The binder in this study covers a surface made mostly of loops, with a few helical residues alongside, where exposed aromatic rings mix with prolines and charged side chains. That surface belongs to a thiol-disulfide isomerase or thioredoxin from Microbulbifer, and the binder is a nanobody. All structures and changes in binding here come from computer prediction, with nothing measured at the bench.

Target sequence: MTIIRSVACLWLAAAISACSDGAGELATIDGESIEPSGKVLLVNYWAEWCKPCREEIPELNHLAGGDAGVQVVGVNYDQLPAATIAAQAAKLGIEFPVLAAEPAGRWGQPRPEVLPTTFIIGADGEWRQTLVGPQTEESLRAALKQSRL

Starting nanobody: QVQLVESGGGLVQAGDSLRLSCAASGRTFSIEVIAWFRQAPGKEREFVAAIDWDDRITYYADSVRGRFTISKDNAKNTVNLRMNSLKSEDTAIYYCAATVATGVTGGRPTGVPIYWGQGTQVTVSS

Modelled complex:
Amino acid sequence: MTIIRSVACLWLAAAISACSDGAGELATIDGESIEPSGKVLLVNYWAEWCKPCREEIPELNHLAGGDAGVQVVGVNYDQLPAATIAAQAAKLGIEFPVLAAEPAGRWGQPRPEVLPTTFIIGADGEWRQTLVGPQTEESLRAALKQSRL
Amino acid sequence: QVQLVESGGGLVQAGDSLRLSCAASGRTFSIEVIAWFRQAPGKEREFVAAIDWDDRITYYADSVRGRFTISKDNAKNTVNLRMNSLKSEDTAIYYCAATVATGVTGGRPTGVPIYWGQGTQVTVSS
């Protein structure tokens, strides 16, 4: 007398995606990724047509080049294709990485209503402050100090 | 401070042309840029075109370059978007947006708030 046990194979459990891709990493327009953990992250929203955005770029470049504890990333407000964003960034002289997509909701902050806008994200990955309007290296450093970073 | 009113939307067939207008009122001398954005059902709002208010420098998304033309009519404080060779993919609500210089203190530049119109529907049937 042979008892046949039907084994219900729950293939749905095996279909769970292996990764929370991009939870810790930020994809850039050049196909690379940035791991922000351990550094203060400045997230700068810009558009090609935004005059005060263009005026602050040299200040952001200088901060990014001179401070190993700070990562600057750009976000194109217009949500254009990566190749178009790359051409605009080059024209504007952006020297810091630019994200491939707007990281909407990642830090619990609404989409900016003023350009430029810069988020300060602590080394722990938590939002600390939103800077509205164009910044200088001095004002960025003051804001980092105010956020105890 | 600035009000924006879109007009000129409607139902057209693929290959047709349509002209949208964005009438600006209020403190229009403070406007720096007028832009058009669009939002198709189930999609995020995307950039279409922009024009500098004073310099008339124009900007276009690649998907509309060569088909759409943005221009400013100084006499009417109106920015127009002429849309030629319309495609079903151009179906969306079109929003006019303006950036406005505010809060000039000590001659230092300030951020530019973005003001939005109510939108006008464009439907392109195949």
């Amino acid at each position: 007398m042979t008892i046949i046990r039907s084994v219900a194979c729950l293939w749905l459990a095996a279909a769970i995606s292996a990764c929370s891709d991009g939870a810790g990493e930020l994809a850039t327009i050049d196909g690379e990724s940035i791991e922000p953990s351990g550094k203060v992250l400045l997230v700068n929203y810009w558009a090609e047509w935004c005059k005060p955005c263009r005026e602050e770029i040299p200040e952001l470049n200088h901060l990014a080049g001179g401070d190993a504890g700070v990562q600057v990333v750009g976000v194109n407000y217009d949500q254009l294709p990566a190749a178009t964003i790359a051409a605009q960034a080059a024209k504007l002289g952006i020297e810091f990485p630019v994200l491939a997509a707007e990281p909407a909701g990642r830090w619990g902050q609404p989409r900016p209503e003023v350009l430029p806008t810069t988020f300060i994200i602590g080394a722990d990955g938590e939002w600390r402050q939103t800077l509205v309007g164009p910044q200088t290296e001095e004002s960025l450093r003051a804001a980092l100090k105010q956020s105890r970073l | 401070q600035v009000q924006l009113v879109e007009s000129g939307g409607g139902l057209v067939q693929a290959g047709d042309s349509l002209r949208l207008s964005c009438a600006a009122s209020g403190r229009t001398f403070s406007i720096e840029v007028i832009a058009w954005f669009r939002q198709a059902p189930g999609k995020e709002r995307e950039f279409v075109a922009a024009i500098d208010w004073d310099d008339r420098i124009t900007y276009y998304a690649d998907s509309v370059r060569g088909r759409f033309t943005i221009s400013k009519d100084n006499a009417k404080n109106t920015v127009n978007l002429r849309m030629n060779s319309l495609k079903s993919e151009d179906t969306a609500i079109y929003y006019c947006a303006a950036t406005v210089a505010t809060g000039v203190t000590g001659g230092r530049p300030t951020g530019v708030p973005i003001y939005w119109g109510q939108g006008t529907q464009v439907t392109v049937s195949s």

Residues are numbered sequentially along each chain, not by an antibody scheme. Mutations are always in the nanobody. Each trial is compared with the reference, the best design so far, which is initially the starting sequence.

What happens when CDR2 takes A50V and Y59I together?

Result: Predicted affinity decreases sharply. In the reference, both residues rest against the target's Trp49, and Tyr59 also meets its Glu48. The mutant has no reliable binding pose. Crowding from valine or loss of the aromatic ring could be responsible, but the pair cannot tell us which.

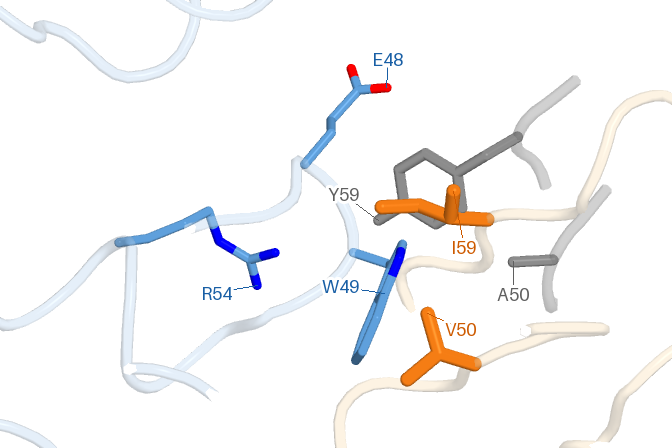
Y59I and A50V near target Glu48, Trp49 and Arg54, with old side chains in gray, new ones in orange and target residues in blue. In every panel, a dashed line is a polar contact in that particular model; only those that persist from model to model count as bonds in the text.

How does Y59E fare on its own?

Result: It ranks far lower. No convincing complex emerges once glutamate replaces the ring beside target Glu48 and Trp49. Both replacements tried here remove aromatic packing, a plausible shared cost, and glutamate may also repel Glu48.

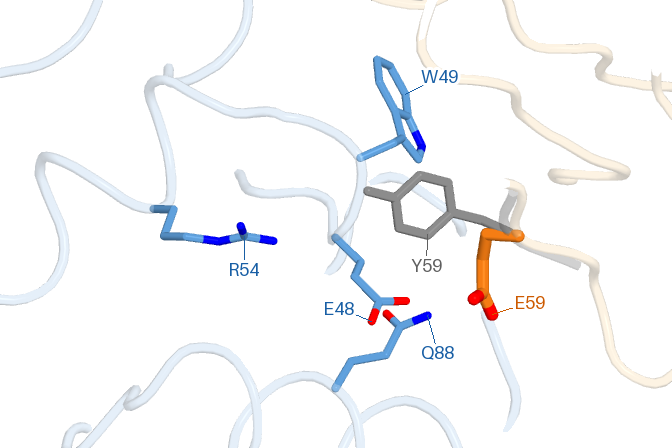
Y59E with target Glu48, Trp49, Arg54 and Gln88.

What does D55F do, also in CDR2?

Result: It is expected to reduce affinity greatly. The nanobody's Asp55 forms a salt bridge with target Lys51, which phenylalanine cannot do. The mutant's placement is uncertain, but losing that charge pair is a likely cause.

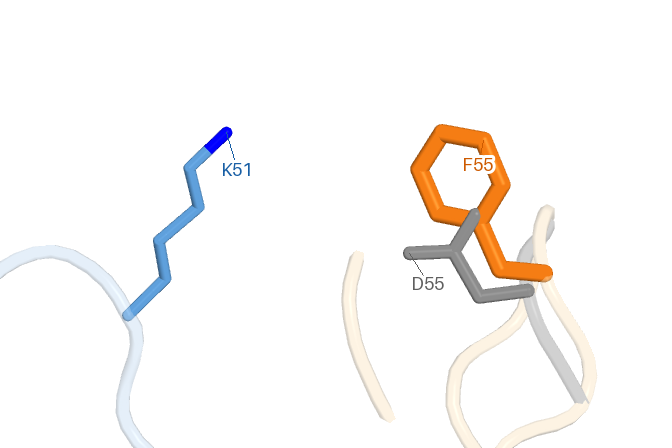
D55F beside target Lys51.

Moving to CDR3, what is the effect of P113E?

Result: Predicted affinity decreases. The original proline only grazes target Glu113 and Val114. Glutamate makes fuller contact with Val114, but it also brings a negative charge near the target's Glu113, which may outweigh the packing.

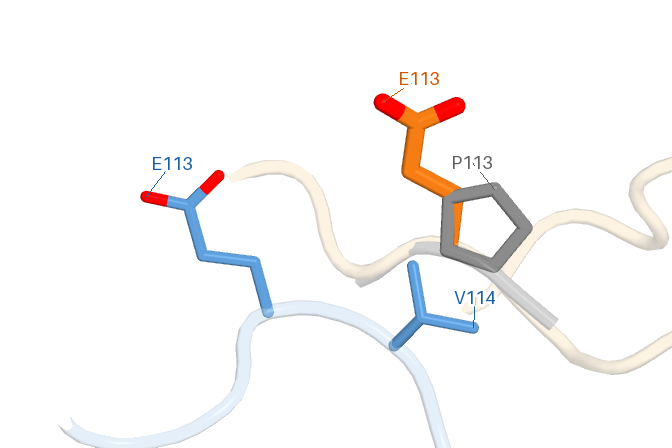
P113E with target Glu113 and Val114.

How does the design respond to V33L in CDR1?

Result: It ranks much lower. The nanobody's Val33 sits against target Trp49, and with leucine the model finds no dependable pose. Leucine is also hydrophobic, so its longer, differently branched shape is the probable problem.

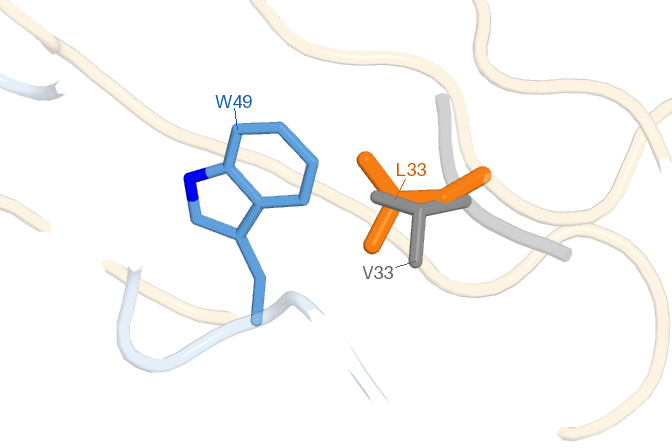
V33L next to target Trp49.

What comes of D52W in CDR2?

Result: The mutation is expected to hurt badly. The nanobody's Asp52 makes only slight contact with target Lys51, yet replacing it leaves the docking unresolved. Tryptophan may be too bulky, or the acid may matter in ways the contacts do not show.

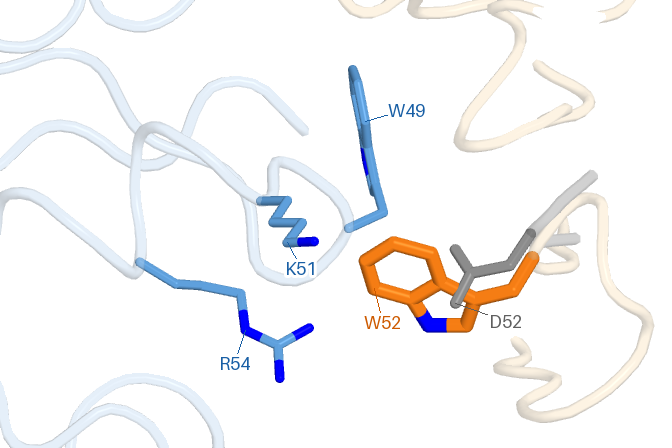
D52W among target Trp49, Lys51 and Arg54.

Back in CDR1, what about V33D?

Result: A large decrease in affinity is predicted. Again no trustworthy pose forms, this time with a charge in place of the valine that meets target Trp49. Together with V33L, this suggests that the position needs both compact shape and nonpolar character.

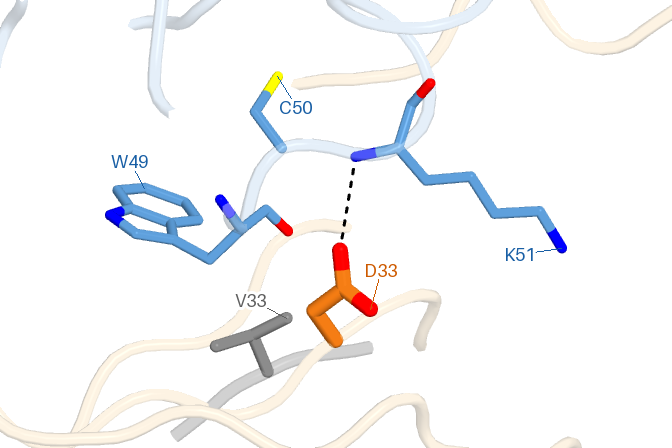
V33D with target Trp49, Cys50 and Lys51.

How does P113R compare with the reference?

Result: Predicted affinity increases greatly, and this design becomes the reference. Where proline hardly reached the target, arginine forms a salt bridge with target Glu113 and lies against Val114. The nanobody's Thr102 now meets that valine too. Since glutamate at this position also contacted Val114 but ranked lower, charge probably makes the difference.

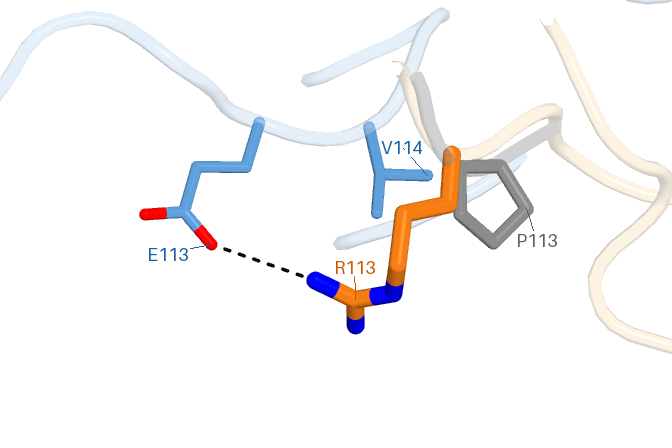
P113R with target Glu113 and Val114.

What does P109I change in CDR3?

Result: The ranking is essentially unchanged, so the reference stays. Proline skims target Pro52, Glu55 and Pro134, whereas isoleucine settles against Pro52. Elsewhere, the nanobody's Tyr59 gains a hydrogen bond to target Arg54 while its Phe37 loses contact with target Tyr77, so gains and losses may cancel.

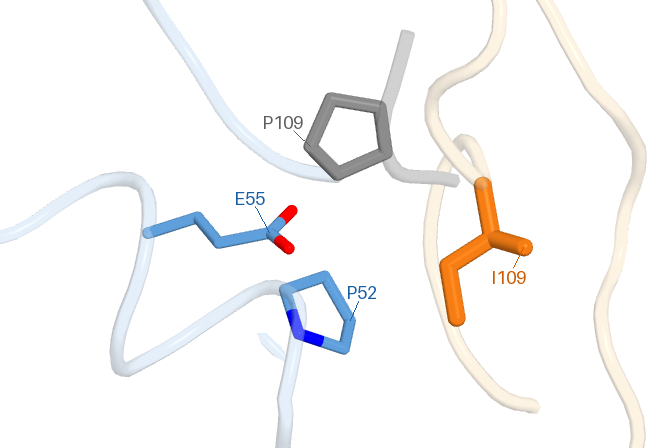
P109I near target Pro52 and Glu55.

And G111L, in the same loop?

Result: This is expected to reduce affinity severely. The nanobody's Gly111 lies lightly against target Pro52, Val114, Leu115, Pro116, Gly133 and Pro134, and the leucine variant cannot be placed with confidence. There may be no room for a side chain, or the loop may need glycine's backbone freedom.

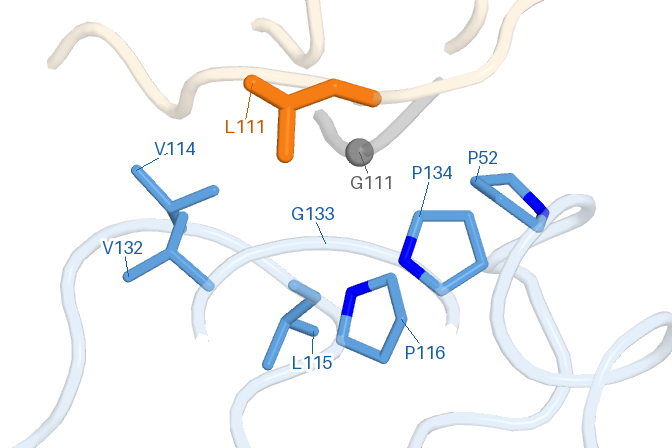
G111L amid target Pro52, Val114, Leu115, Pro116, Val132, Gly133 and Pro134.

What happens when T102L and P109I are combined in CDR3?

Result: The pair ranks higher, and both mutations enter the reference. Leucine keeps threonine's contact with target Val114 and offers it a more hydrophobic partner, while Ile109 only brushes target Pro52 and Pro134. Because P109I alone was neutral, T102L is the likelier source of the gain, though it was never tried without Ile109.

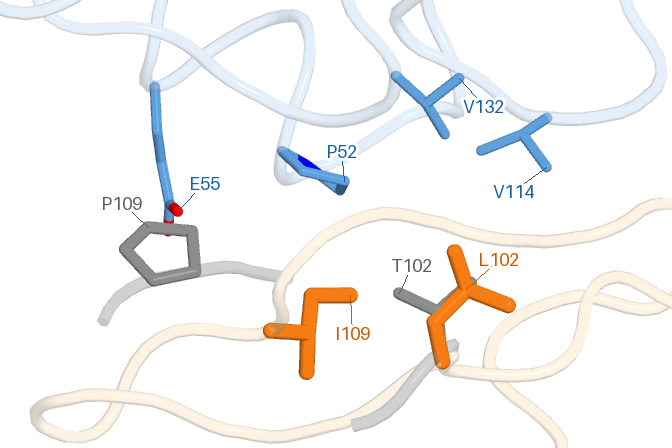
P109I and T102L with target Pro52, Glu55, Val114 and Val132.

How do R108Y and I114S fare together in CDR3?

Result: Predicted affinity decreases steeply. In the reference, the nanobody's Arg108 just reaches target Glu55, while its Ile114 nestles against target Tyr77 and Leu115 and forms a backbone hydrogen bond with Glu113. The mutant yields no credible pose. Serine would give up hydrophobic packing and tyrosine a positive charge, and either loss could matter.

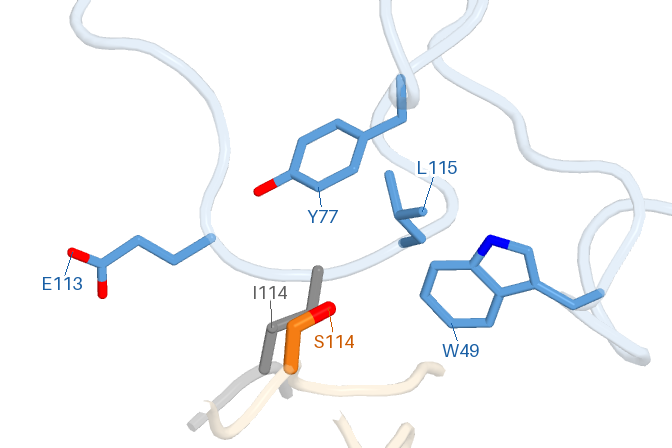
I114S with target Trp49, Tyr77, Glu113 and Leu115.

What is the effect of T99A, near the start of CDR3?

Result: It is expected to enhance affinity and is carried into the reference. Alanine still touches target Trp49, as threonine did. The nanobody's Ile114 now reaches that tryptophan too, giving up target Tyr77 and Leu115. The smaller side chain may let the loop close more snugly around the ring.

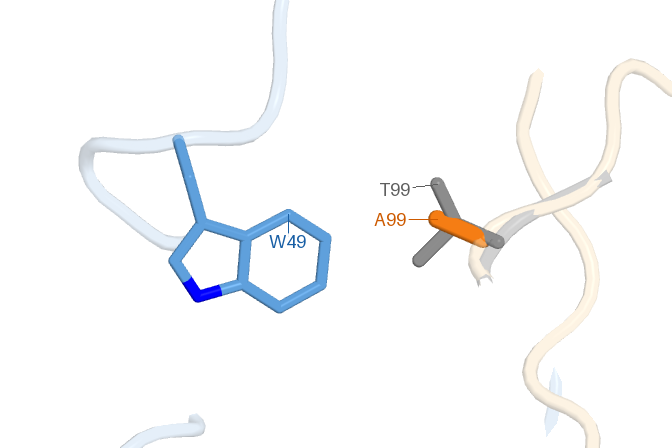
T99A beside target Trp49.

What follows from A50K in CDR2 with I114Y in CDR3?

Result: The design ranks far lower, and its pose shifts. Lys50 keeps alanine's contact with target Trp49 and gains a salt bridge to Glu48, but sits near the like charge of Arg54. Tyr114 hydrogen-bonds to target Trp49 and contacts it along with Tyr77 and Leu115, but lacks isoleucine's backbone bond to Glu113.

In the framework, Phe47 loses target Trp49 and its backbone bond to Asp78. Phe37 trades target Tyr77 for Trp49 and Leu80, and the nanobody's Ala35 also meets Trp49. The larger side chains seem to displace the binder, though neither can be blamed alone.

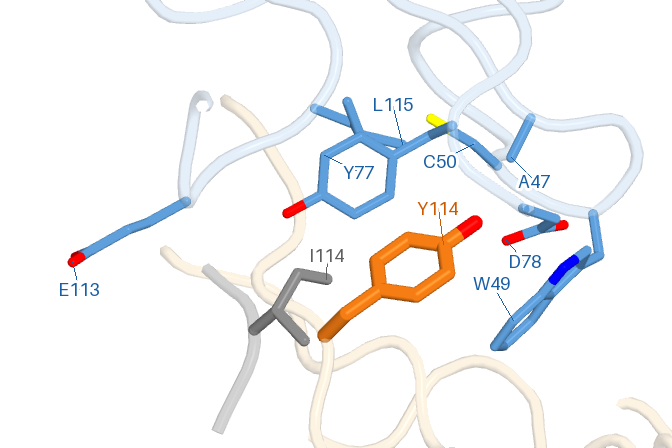
I114Y with target Ala47, Trp49, Cys50, Tyr77, Asp78, Glu113 and Leu115.

What do D52S in CDR2 and I109R in CDR3 do together?

Result: The combination is expected to hurt. The nanobody's Asp52 grazes target Trp49 in this reference, while serine holds no consistent contact. Arg109 keeps isoleucine's contact with target Pro52 and adds a salt bridge to Glu55, but presses against the positively charged Lys51. The nanobody's Val112 and Ile114 pick up target Pro52 and Tyr77 respectively, and its Asp62 loses packing with Thr84. Repulsion, removal of the acid, or both could explain the drop.

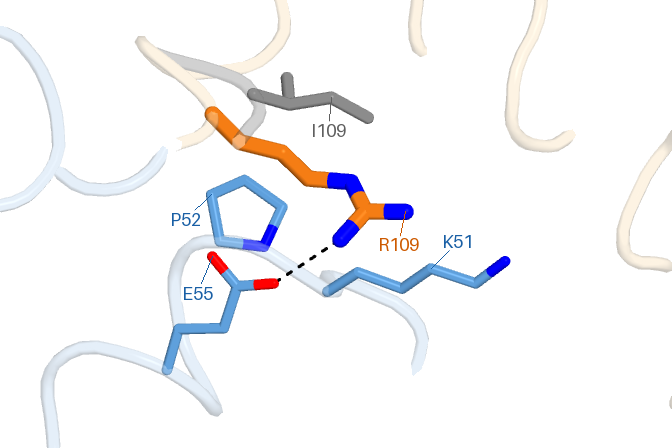
I109R with target Lys51, Pro52 and Glu55.

The best design overall carries T99A, T102L, P109I and P113R, all in CDR3. It ranks far higher than the start, with a confidently predicted interface.

Final nanobody: QVQLVESGGGLVQAGDSLRLSCAASGRTFSIEVIAWFRQAPGKEREFVAAIDWDDRITYYADSVRGRFTISKDNAKNTVNLRMNSLKSEDTAIYYCAAAVALGVTGGRITGVRIYWGQGTQVTVSS

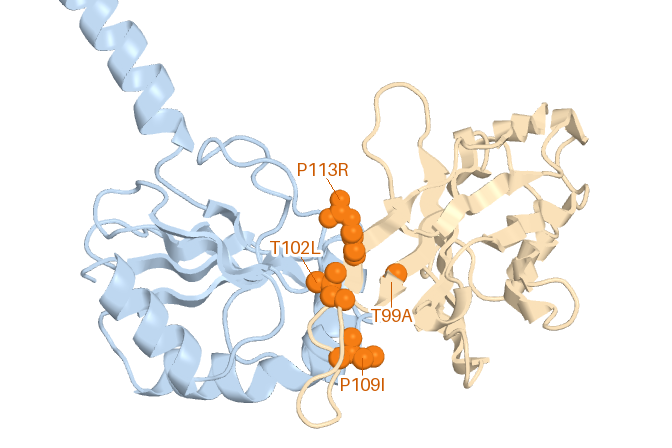
The final complex, with the target in pale blue, the binder in pale orange and side chains that differ from the start as orange spheres.

For this target, the predictions favor a close, largely nonpolar fit around Trp49, built from the nanobody's compact Val33, Ala50 and Ala99, aromatic Phe47 and Tyr59, and hydrophobic Ile114. They also favor a positive side chain at binder position 113 facing target Glu113, and probably a hydrophobic one at 102 against target Val114. The nanobody's Val112 and Ile114 hold CDR3 in place through backbone hydrogen bonds to target Leu115 and Glu113, while framework Phe37, Glu44, Phe47 and Asp62 cover the stretch from target Tyr77 to Thr84.

The same predictions favor keeping binder Gly111 and the CDR2 acids Asp52 and Asp55, although those acids make no prominent contact in the final model. They argue against extra bulk at the small positions around target Trp49, charge at binder positions 33 and 59, and an acid facing target Glu113. A new salt bridge is not enough in itself: the designs that gained one while placing a positive charge beside target Lys51 or Arg54 ranked lower.